The surface this nanobody is modelled to cover, on a Rieske (2Fe-2S) protein from Cellvibrionaceae, is made of a short helix, neighboring strands and the loops beside them. It mixes hydrophobic side chains with charged and polar ones.

The target sequence is: MFHPLEKLHLLHEGYKRAFKVGHLHLLLIQSEGRTFLIENRCPHMDSPLGNGSVRQDIIRCPKHGIEFNLLTGKGSAPGCLAPLKIFTPAYEGNLIGIVL

The starting nanobody is: DVQLVESGGGLVQAGGSLRLSCAASGFTFSDYWMYWGRQAPGKGREWVSGIAPSGNTTAYASSVKGRFTISRDNAKNTLYLQMNNLKPEDTALYYCVKPKHPDSVFFDPEGRYSYWGQGTQVTVSS

Modelled complex:
């Protein structure tokens, strides 16, 4: 089932907004010509990522400064951290969203 | 080199129709979202319509929904805009727009993360 998040023409460079769809916490990001949809939860301590800084393909968790690659979900910390969950956006009409 | 060449603009009376074409080259056309943008005199660039790589999903600005139809022919590397029931406020320079990245749905009016053609002029008289 398609769950809308935002209108396509409202995505602008620097867009970052949190959404909740059922139990799923999402972060929709537009940065440097790319669109990302990720879980709004840092795998390290489950803190929200919404206040984290985004540069290029990297988001930095505001709690402990751990960085994650937005394309792969891979974290910068040594060891066996679970990767950041990355979602593929879905589209209907002029809306971007997610199919669950 | 990415090239986007728009054609099909012209002068038309209100209520009339035009079909715009954009010939694309220098990239794998079928991998990308494609857009039409426009710029009316004295105004900023405006998103008009977008179409997914496969052509199965289309999106429209509210000002053109129901009157304009975006389409693509991936075998011919061509993007189209069918414009019906044209109004004077549709007068603008119309641009074919390609995002720089295949994973982008961002309409970038400043052109930092997108390629824009030279545009084709559409003028609608009352």
């Amino acid at each position: 089932m398609f769950h809308p998040l935002e209108k396509l023409h409202l995505l602008h460079e620097g867009y970052k907004r949190a959404f909740k769809v059922g139990h799923l916490h999402l972060l929709l990001i537009q940065s440097e010509g790319r669109t990302f949809l990720i879980e709004n939860r840092c795998p390290h301590m489950d803190s929200p990522l919404g206040n984290g800084s985004v540069r290029q393909d990297i988001i930095r968790c505001p709690k402990h400064g751990i960085e994650f690659n937005l394309l792969t979900g891979k974290g910068s910390a040594p060891g066996c951290l679970a990767p950041l969950k990355i979602f593929t956006p879905a589209y209907e009409g002029n809306l971007i969203g997610i199919v669950l | 080199d990415v090239q986007l060449v728009e054609s099909g603009g012209g002068l038309v009376q209100a209520g009339g129709s035009l079909r715009l074409s954009c010939a694309a080259s220098g990239f794998t056309f079928s991998d990308y979202w494609m857009y039409w943008g426009r710029q009316a005199p004295g105004k900023g660039r405006e998103w008009v319509s977008g179409i997914a790589p496969s052509g199965n999903t289309t999106a429209y600005a509210s000002s053109v929904k129901g009157r304009f139809t975006i389409s693509r022919d991936n075998a011919k590397n061509t993007l189209y805009l069918q414009m019906n029931n044209l109004k004077p406020e549709d007068t603008a320079l119309y641009y074919c727009v390609k995002p720089k990245h295949p994973d982008s749905v961002f309409f970038d009016p400043e052109g930092r993360y997108s390629y824009w053609g030279q545009g084709t002029q559409v003028t609608v008289s009352s």

Every structure and outcome here comes from a structure prediction model, and none has been tested by experiment. Residues are numbered sequentially along each chain, not by an antibody scheme. Substitutions are always in the binder, and each mutant is made from, and compared with, the best design so far.

The first mutant is D103N/Y113F, in CDR3. The starting design has no reliable pose, so neither old residue has known contacts. The mutant ranks about the same and is set aside. Removing a charge and a hydroxyl leaves the placement just as uncertain.

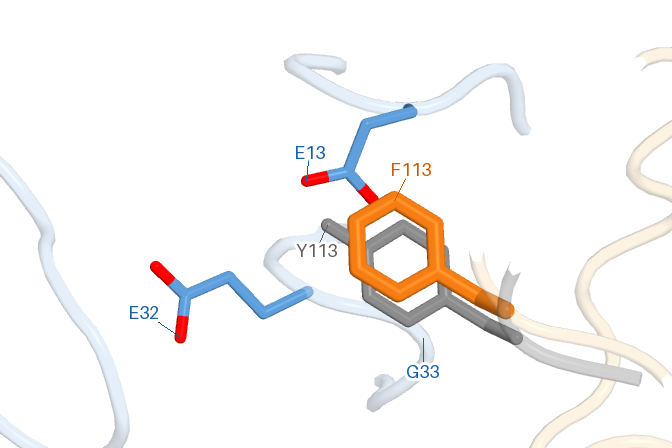
Y113F beside target E13, E32 and G33, with the old side chain in gray, the new one in orange and target residues in blue. Here and below, any dashes link polar atoms that lie close in one sampled model; the description keeps to bonds found in a majority of the models.

Y113W puts a larger ring in place of the same tyrosine. It is a better predicted binder and becomes the best design so far. The nanobody now takes a defined pose, with W113 against target E13, E32 and G33. The broad indole probably covers the glycine and the glutamates' carbon chains better than a single ring can.

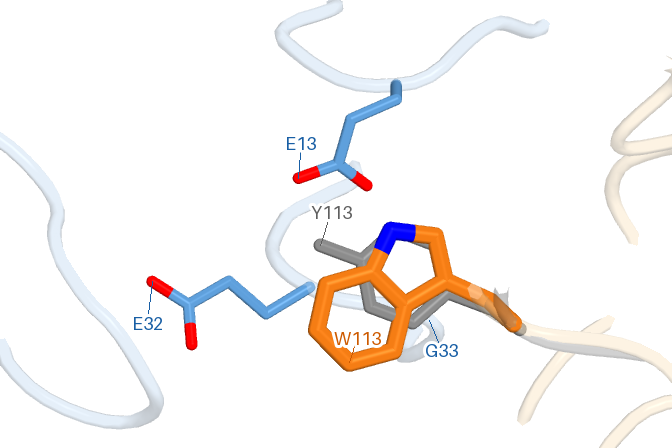
Y113W with target E13, E32 and G33.

F106Y adds a hydroxyl to a CDR3 ring that rests on target L11, H12, E13, Q30 and G33. This mutant scores below the best design so far and is dropped. Its pose is uncertain, so there are no contacts to explain why. A hydroxyl needs room and a hydrogen-bond partner, which this loop may not offer it.

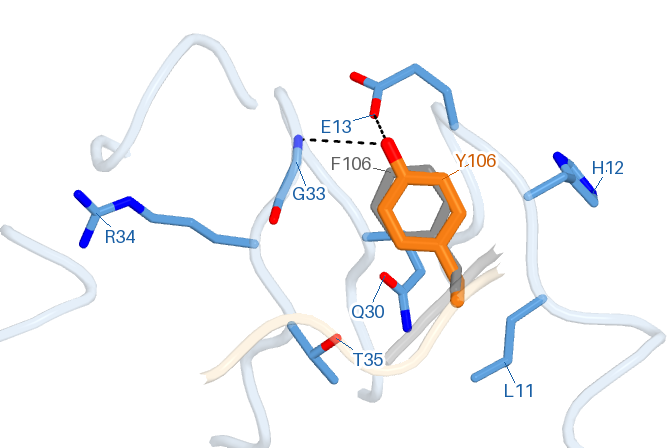
F106Y among target L11, H12, E13, Q30, G33, R34 and T35.

V105P/F106Y combines that tyrosine with a change next door, where V105 contacts target L8, T35 and Y91 and makes a backbone hydrogen bond to T35. The pair is computed to be favorable, and both substitutions are carried forward.

P105 keeps the valine's three neighbors, though not its hydrogen bond. Y106 lies on target L11, H12, E13 and Q30 and hydrogen-bonds to the E13 backbone. Binder H101 gains a bond to the target E32 backbone, while binder D103 loses its packing and salt bridge with target R34 and its backbone bond with T35. Since F106Y alone ranks worse, proline makes the difference in this pairing, perhaps by holding the loop in a shape that suits tyrosine.

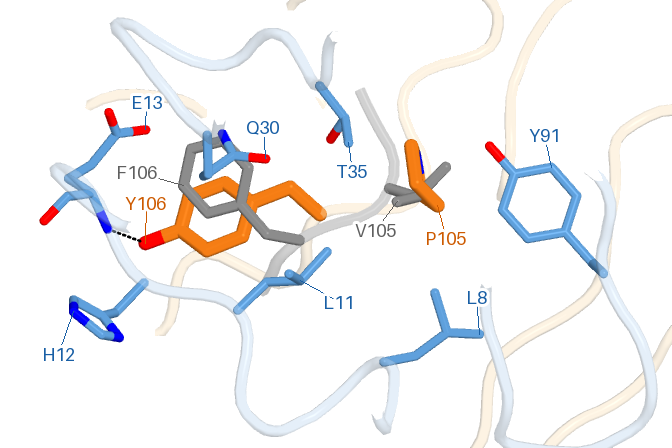
V105P and F106Y with target L8, L11, H12, E13, Q30, T35 and Y91.

In CDR2, T58I replaces a threonine that only grazes target G93. The mutant ranks worse and is not kept. Isoleucine makes the same marginal contact, so the interface does not explain the decline.

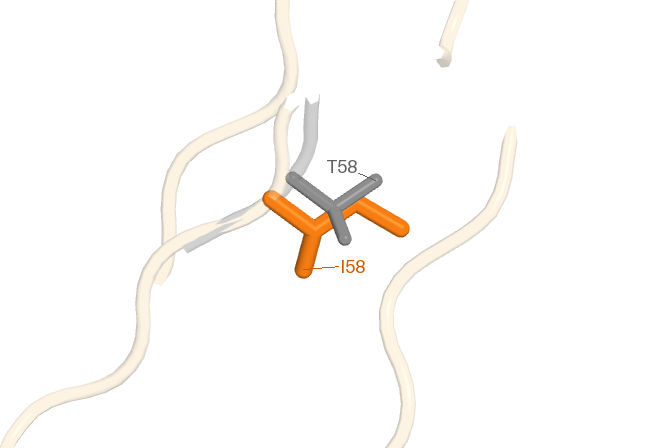
T58I, with no target residue near enough to draw.

D103T/Y106M changes an aspartate that now just brushes target Y91, along with the tyrosine bonded to the E13 backbone. It is predicted to bind much more weakly. T103 remains peripheral, while M106 reaches only target E13 and Q30, giving up L11, H12 and the hydrogen bond. A flexible chain is probably a poor substitute for the flat ring, although the two effects cannot be separated.

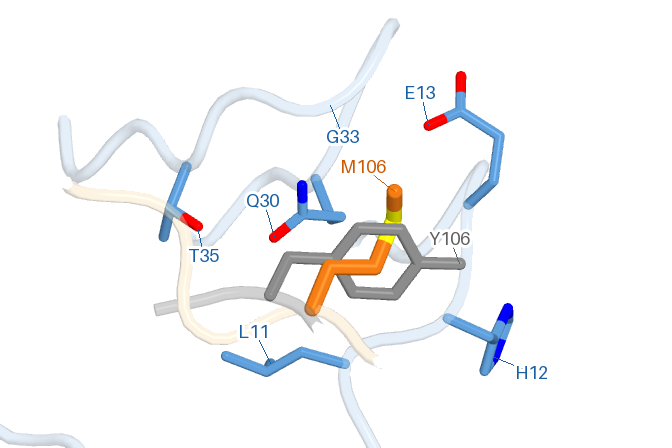
Y106M with target L11, H12, E13, Q30, G33 and T35.

P105V/W113F restores valine where proline meets target L8, T35 and Y91, and shrinks the ring lying over E13, E32 and G33. The result is a far poorer predicted binder, with no dependable pose. Either change could be responsible, since valine beside Y106 and phenylalanine at 113 have each appeared in an unsettled model already.

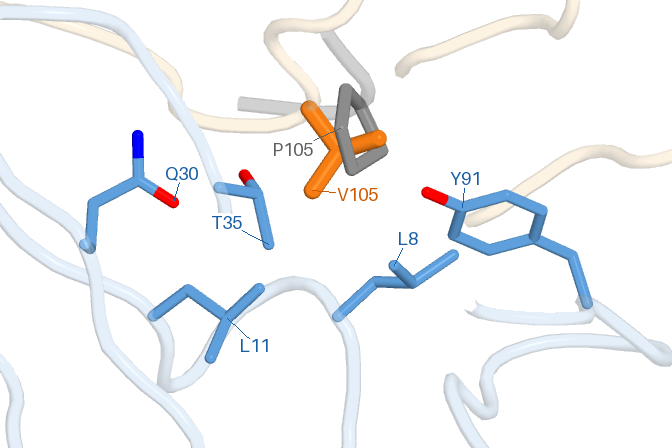
P105V with target L8, L11, Q30, T35 and Y91.

E110G removes a CDR3 side chain that has no consistent contact with the target. It scores above the best design so far and takes its place. G110 makes no lasting contact either, so any reason is indirect. Glycine may let the loop turn more easily, or losing a negative charge may help in a loop facing target E13 and E32.

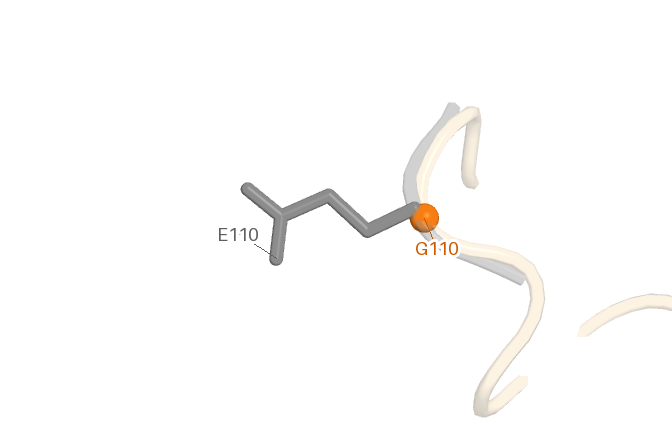
E110G, with no target residue near enough to draw.

W33L tests CDR1, where the tryptophan leans on target L8 and Y91. The substitution is computed to be strongly unfavorable, and the model can no longer place the nanobody with confidence. Leucine is also hydrophobic, so the size or flat shape of the indole seems to matter.

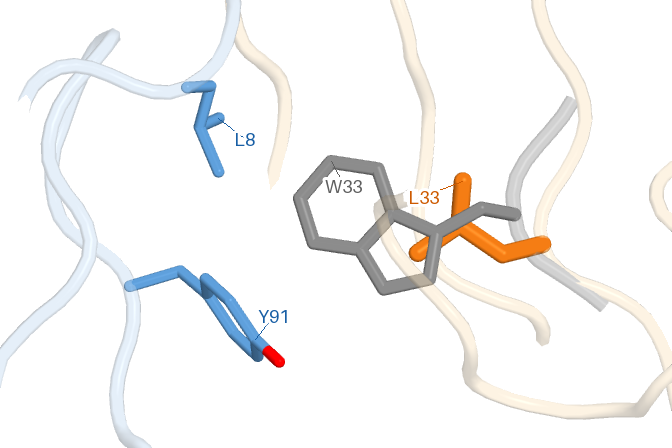
W33L with target L8 and Y91.

Y106N puts a small amide in place of the ring that spans target L11, H12, E13 and Q30. It ranks far worse. N106 merely skims target Q30 and G33, and its neighbors rearrange. Binder S104 trades its hydrogen bond to the target G33 backbone for one to the T35 backbone. Binder P105 stops packing on T35 but gains backbone bonds to target Q30 and T35. These new bonds apparently cannot make up for the lost ring and its own hydrogen bond.

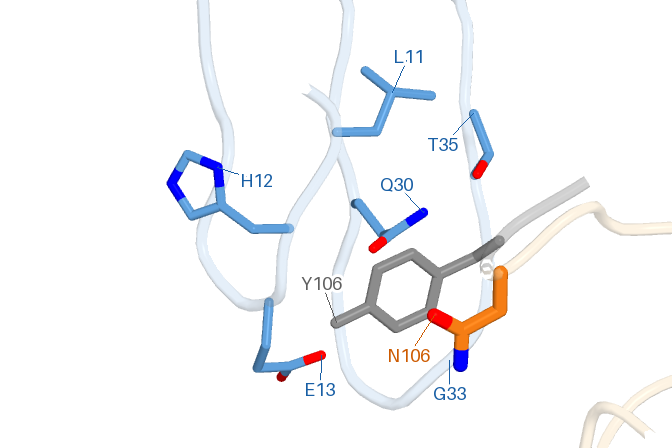
Y106N with target L11, H12, E13, Q30, G33 and T35.

Y106F/W113Y returns two aromatics to their starting identities: the tyrosine bonded to target E13, and the tryptophan over E13, E32 and G33. This mutant scores far below the best design so far. Yet F106 keeps all the tyrosine's packing partners and adds G33, and Y113 touches the same residues as tryptophan. The missing hydrogen bond, the smaller ring at 113, or both may account for the drop. Touching the same residues does not guarantee an equally good fit.

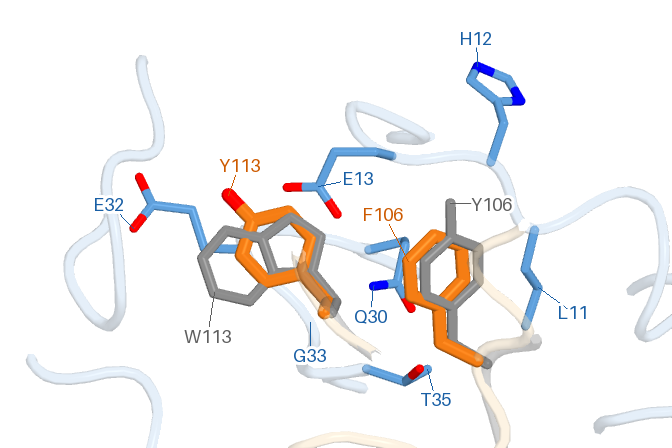
Y106F and W113Y with target L11, H12, E13, Q30, E32, G33 and T35.

P105A/Y106W trims the proline that sits against target L8, T35 and Y91 and enlarges the ring on L11, H12, E13 and Q30. Predicted binding is much weaker, and no clear pose emerges. Alanine may loosen the loop, or tryptophan may not fit where tyrosine does.

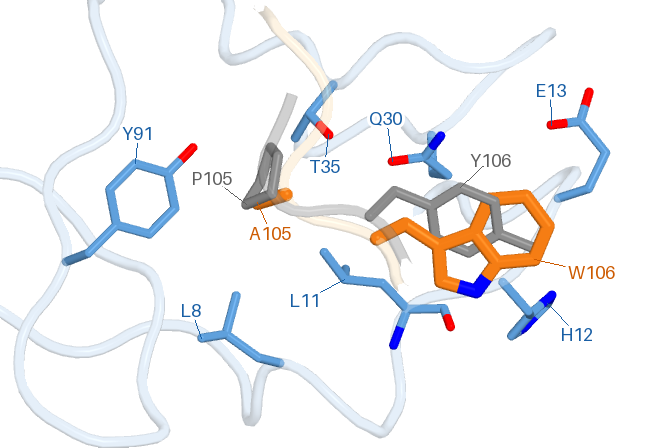
P105A and Y106W with target L8, L11, H12, E13, Q30, T35 and Y91.

Y106I/W113K replaces the two rings that share target E13 with a branched chain and a positive charge. It is a much poorer predicted binder and also lacks a settled pose. Lysine might seem a natural partner for target E13 and E32, but any attraction is evidently not enough when both aromatic surfaces are gone.

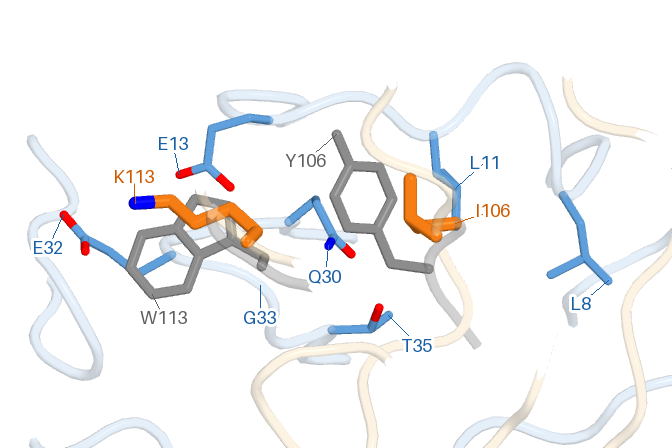
Y106I and W113K with target L8, L11, E13, Q30, E32, G33 and T35.

T57V/A59T alters CDR2, where T57 contacts target Y91, E92 and G93 and hydrogen-bonds to the Y91 backbone, and A59 touches target N94. The mutant is predicted to bind more tightly and becomes the best design so far. V57 retains only the packing on Y91, T59 stays on N94, and binder W33 loses touch with target L8. These reduced contacts do not explain the gain. Valine may suit the Y91 ring, or threonine may fill more space beside N94, but neither is tested alone.

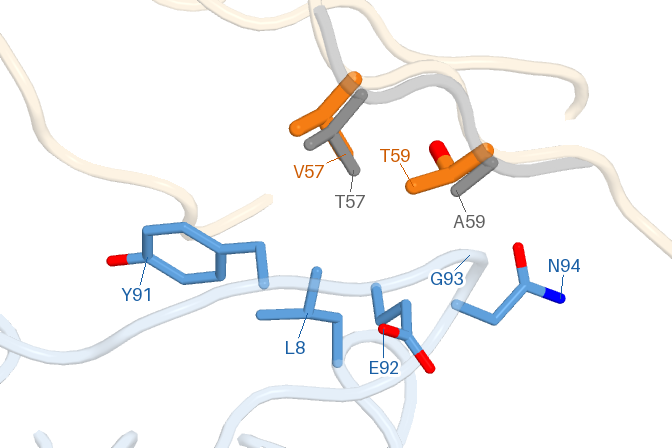
T57V and A59T with target L8, Y91, E92, G93 and N94.

S104G removes a CDR3 serine that hydrogen-bonds to the backbone of target G33. The change is computed to be highly unfavorable and leaves the pose in doubt. Glycine both deletes the hydroxyl and frees the backbone, and either could unsettle the segment carrying P105 and Y106.

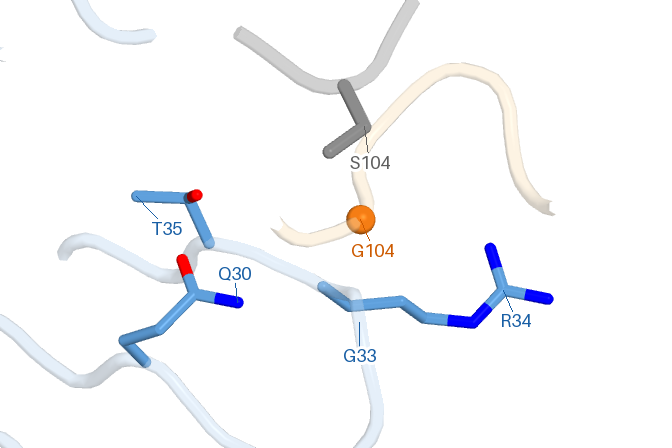
S104G, laid onto the earlier design's pose, with target Q30, G33, R34 and T35.

D31N/H101Y pairs a CDR1 aspartate that has no stable target contact with a CDR3 histidine that lies on target G33 and R34 and hydrogen-bonds to R34 and the E32 backbone. The ranking is essentially unchanged, so neither substitution is adopted. N31 makes no steady contact, Y101 keeps the packing without the hydrogen bonds, and binder W33 regains target L8. Those two bonds may count for less than the ring's packing.

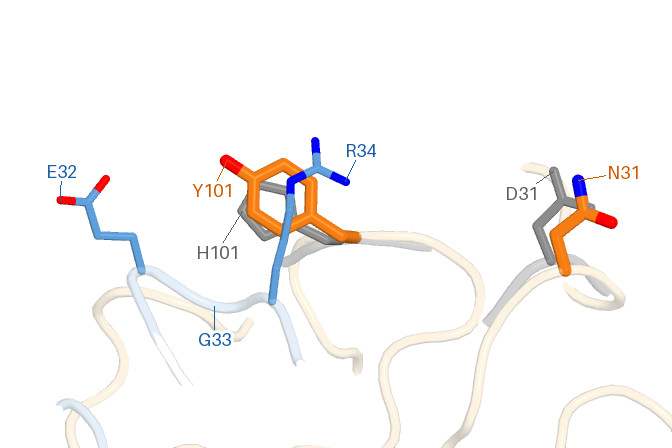
D31N and H101Y with target E32, G33 and R34.

H101Y/R112K replaces the same histidine together with a CDR3 arginine that does not steadily engage the target. It scores about level with the best design so far, which stays in place. Y101 again rests on target G33 and R34 without hydrogen bonds, and K112 finds no regular partner. This supports the idea that position 101 accepts either ring.

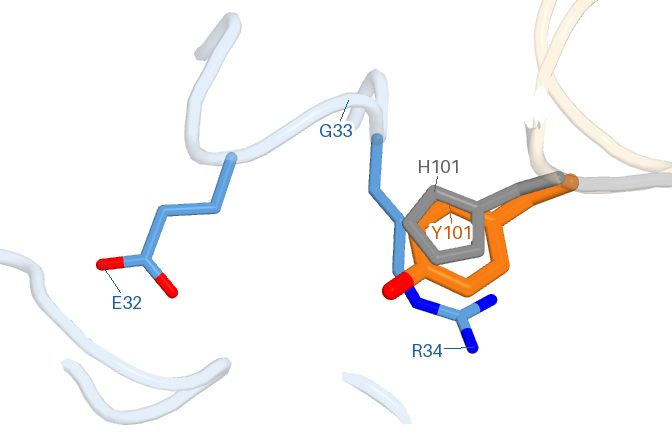
H101Y with target E32, G33 and R34.

The best design overall carries T57V/A59T/V105P/F106Y/E110G/Y113W. It ranks far better than the start and has a confidently predicted interface.

Its sequence is: DVQLVESGGGLVQAGGSLRLSCAASGFTFSDYWMYWGRQAPGKGREWVSGIAPSGNVTTYASSVKGRFTISRDNAKNTLYLQMNNLKPEDTALYYCVKPKHPDSPYFDPGGRWSYWGQGTQVTVSS

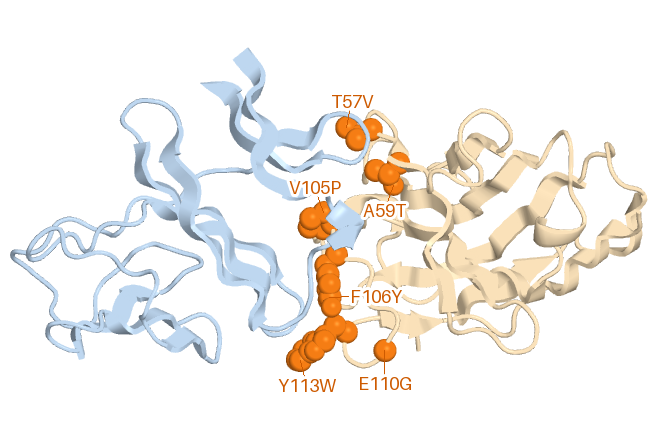
The final complex, with the target in pale blue, the binder in pale orange and side chains that differ from the start as orange spheres.

Against this target, the predictions favor a CDR3 that lays rings across the surface and hydrogen-bonds to exposed backbone. Binder position 113 prefers tryptophan over target E13, E32 and G33. Position 106 prefers tyrosine on target L11, H12, E13 and Q30, bonded to the E13 backbone, provided proline at 105 sits against L8, T35 and Y91. Serine at 104 reaches the target G33 backbone, and histidine or tyrosine at 101 covers G33 and R34. Away from the contacts, glycine is favored over glutamate at 110.

Outside CDR3, the predictions favor tryptophan at 33 against target Y91, and the pair V57 and T59 against Y91 and N94. Two framework residues, never varied here, complete the interface: W47 rests on target H9, and the Y60 backbone hydrogen-bonds to target N94. The computed results argue against leucine at 33, isoleucine at 58, glycine at 104, nonaromatic residues at 106, and combinations that give up P105 or W113.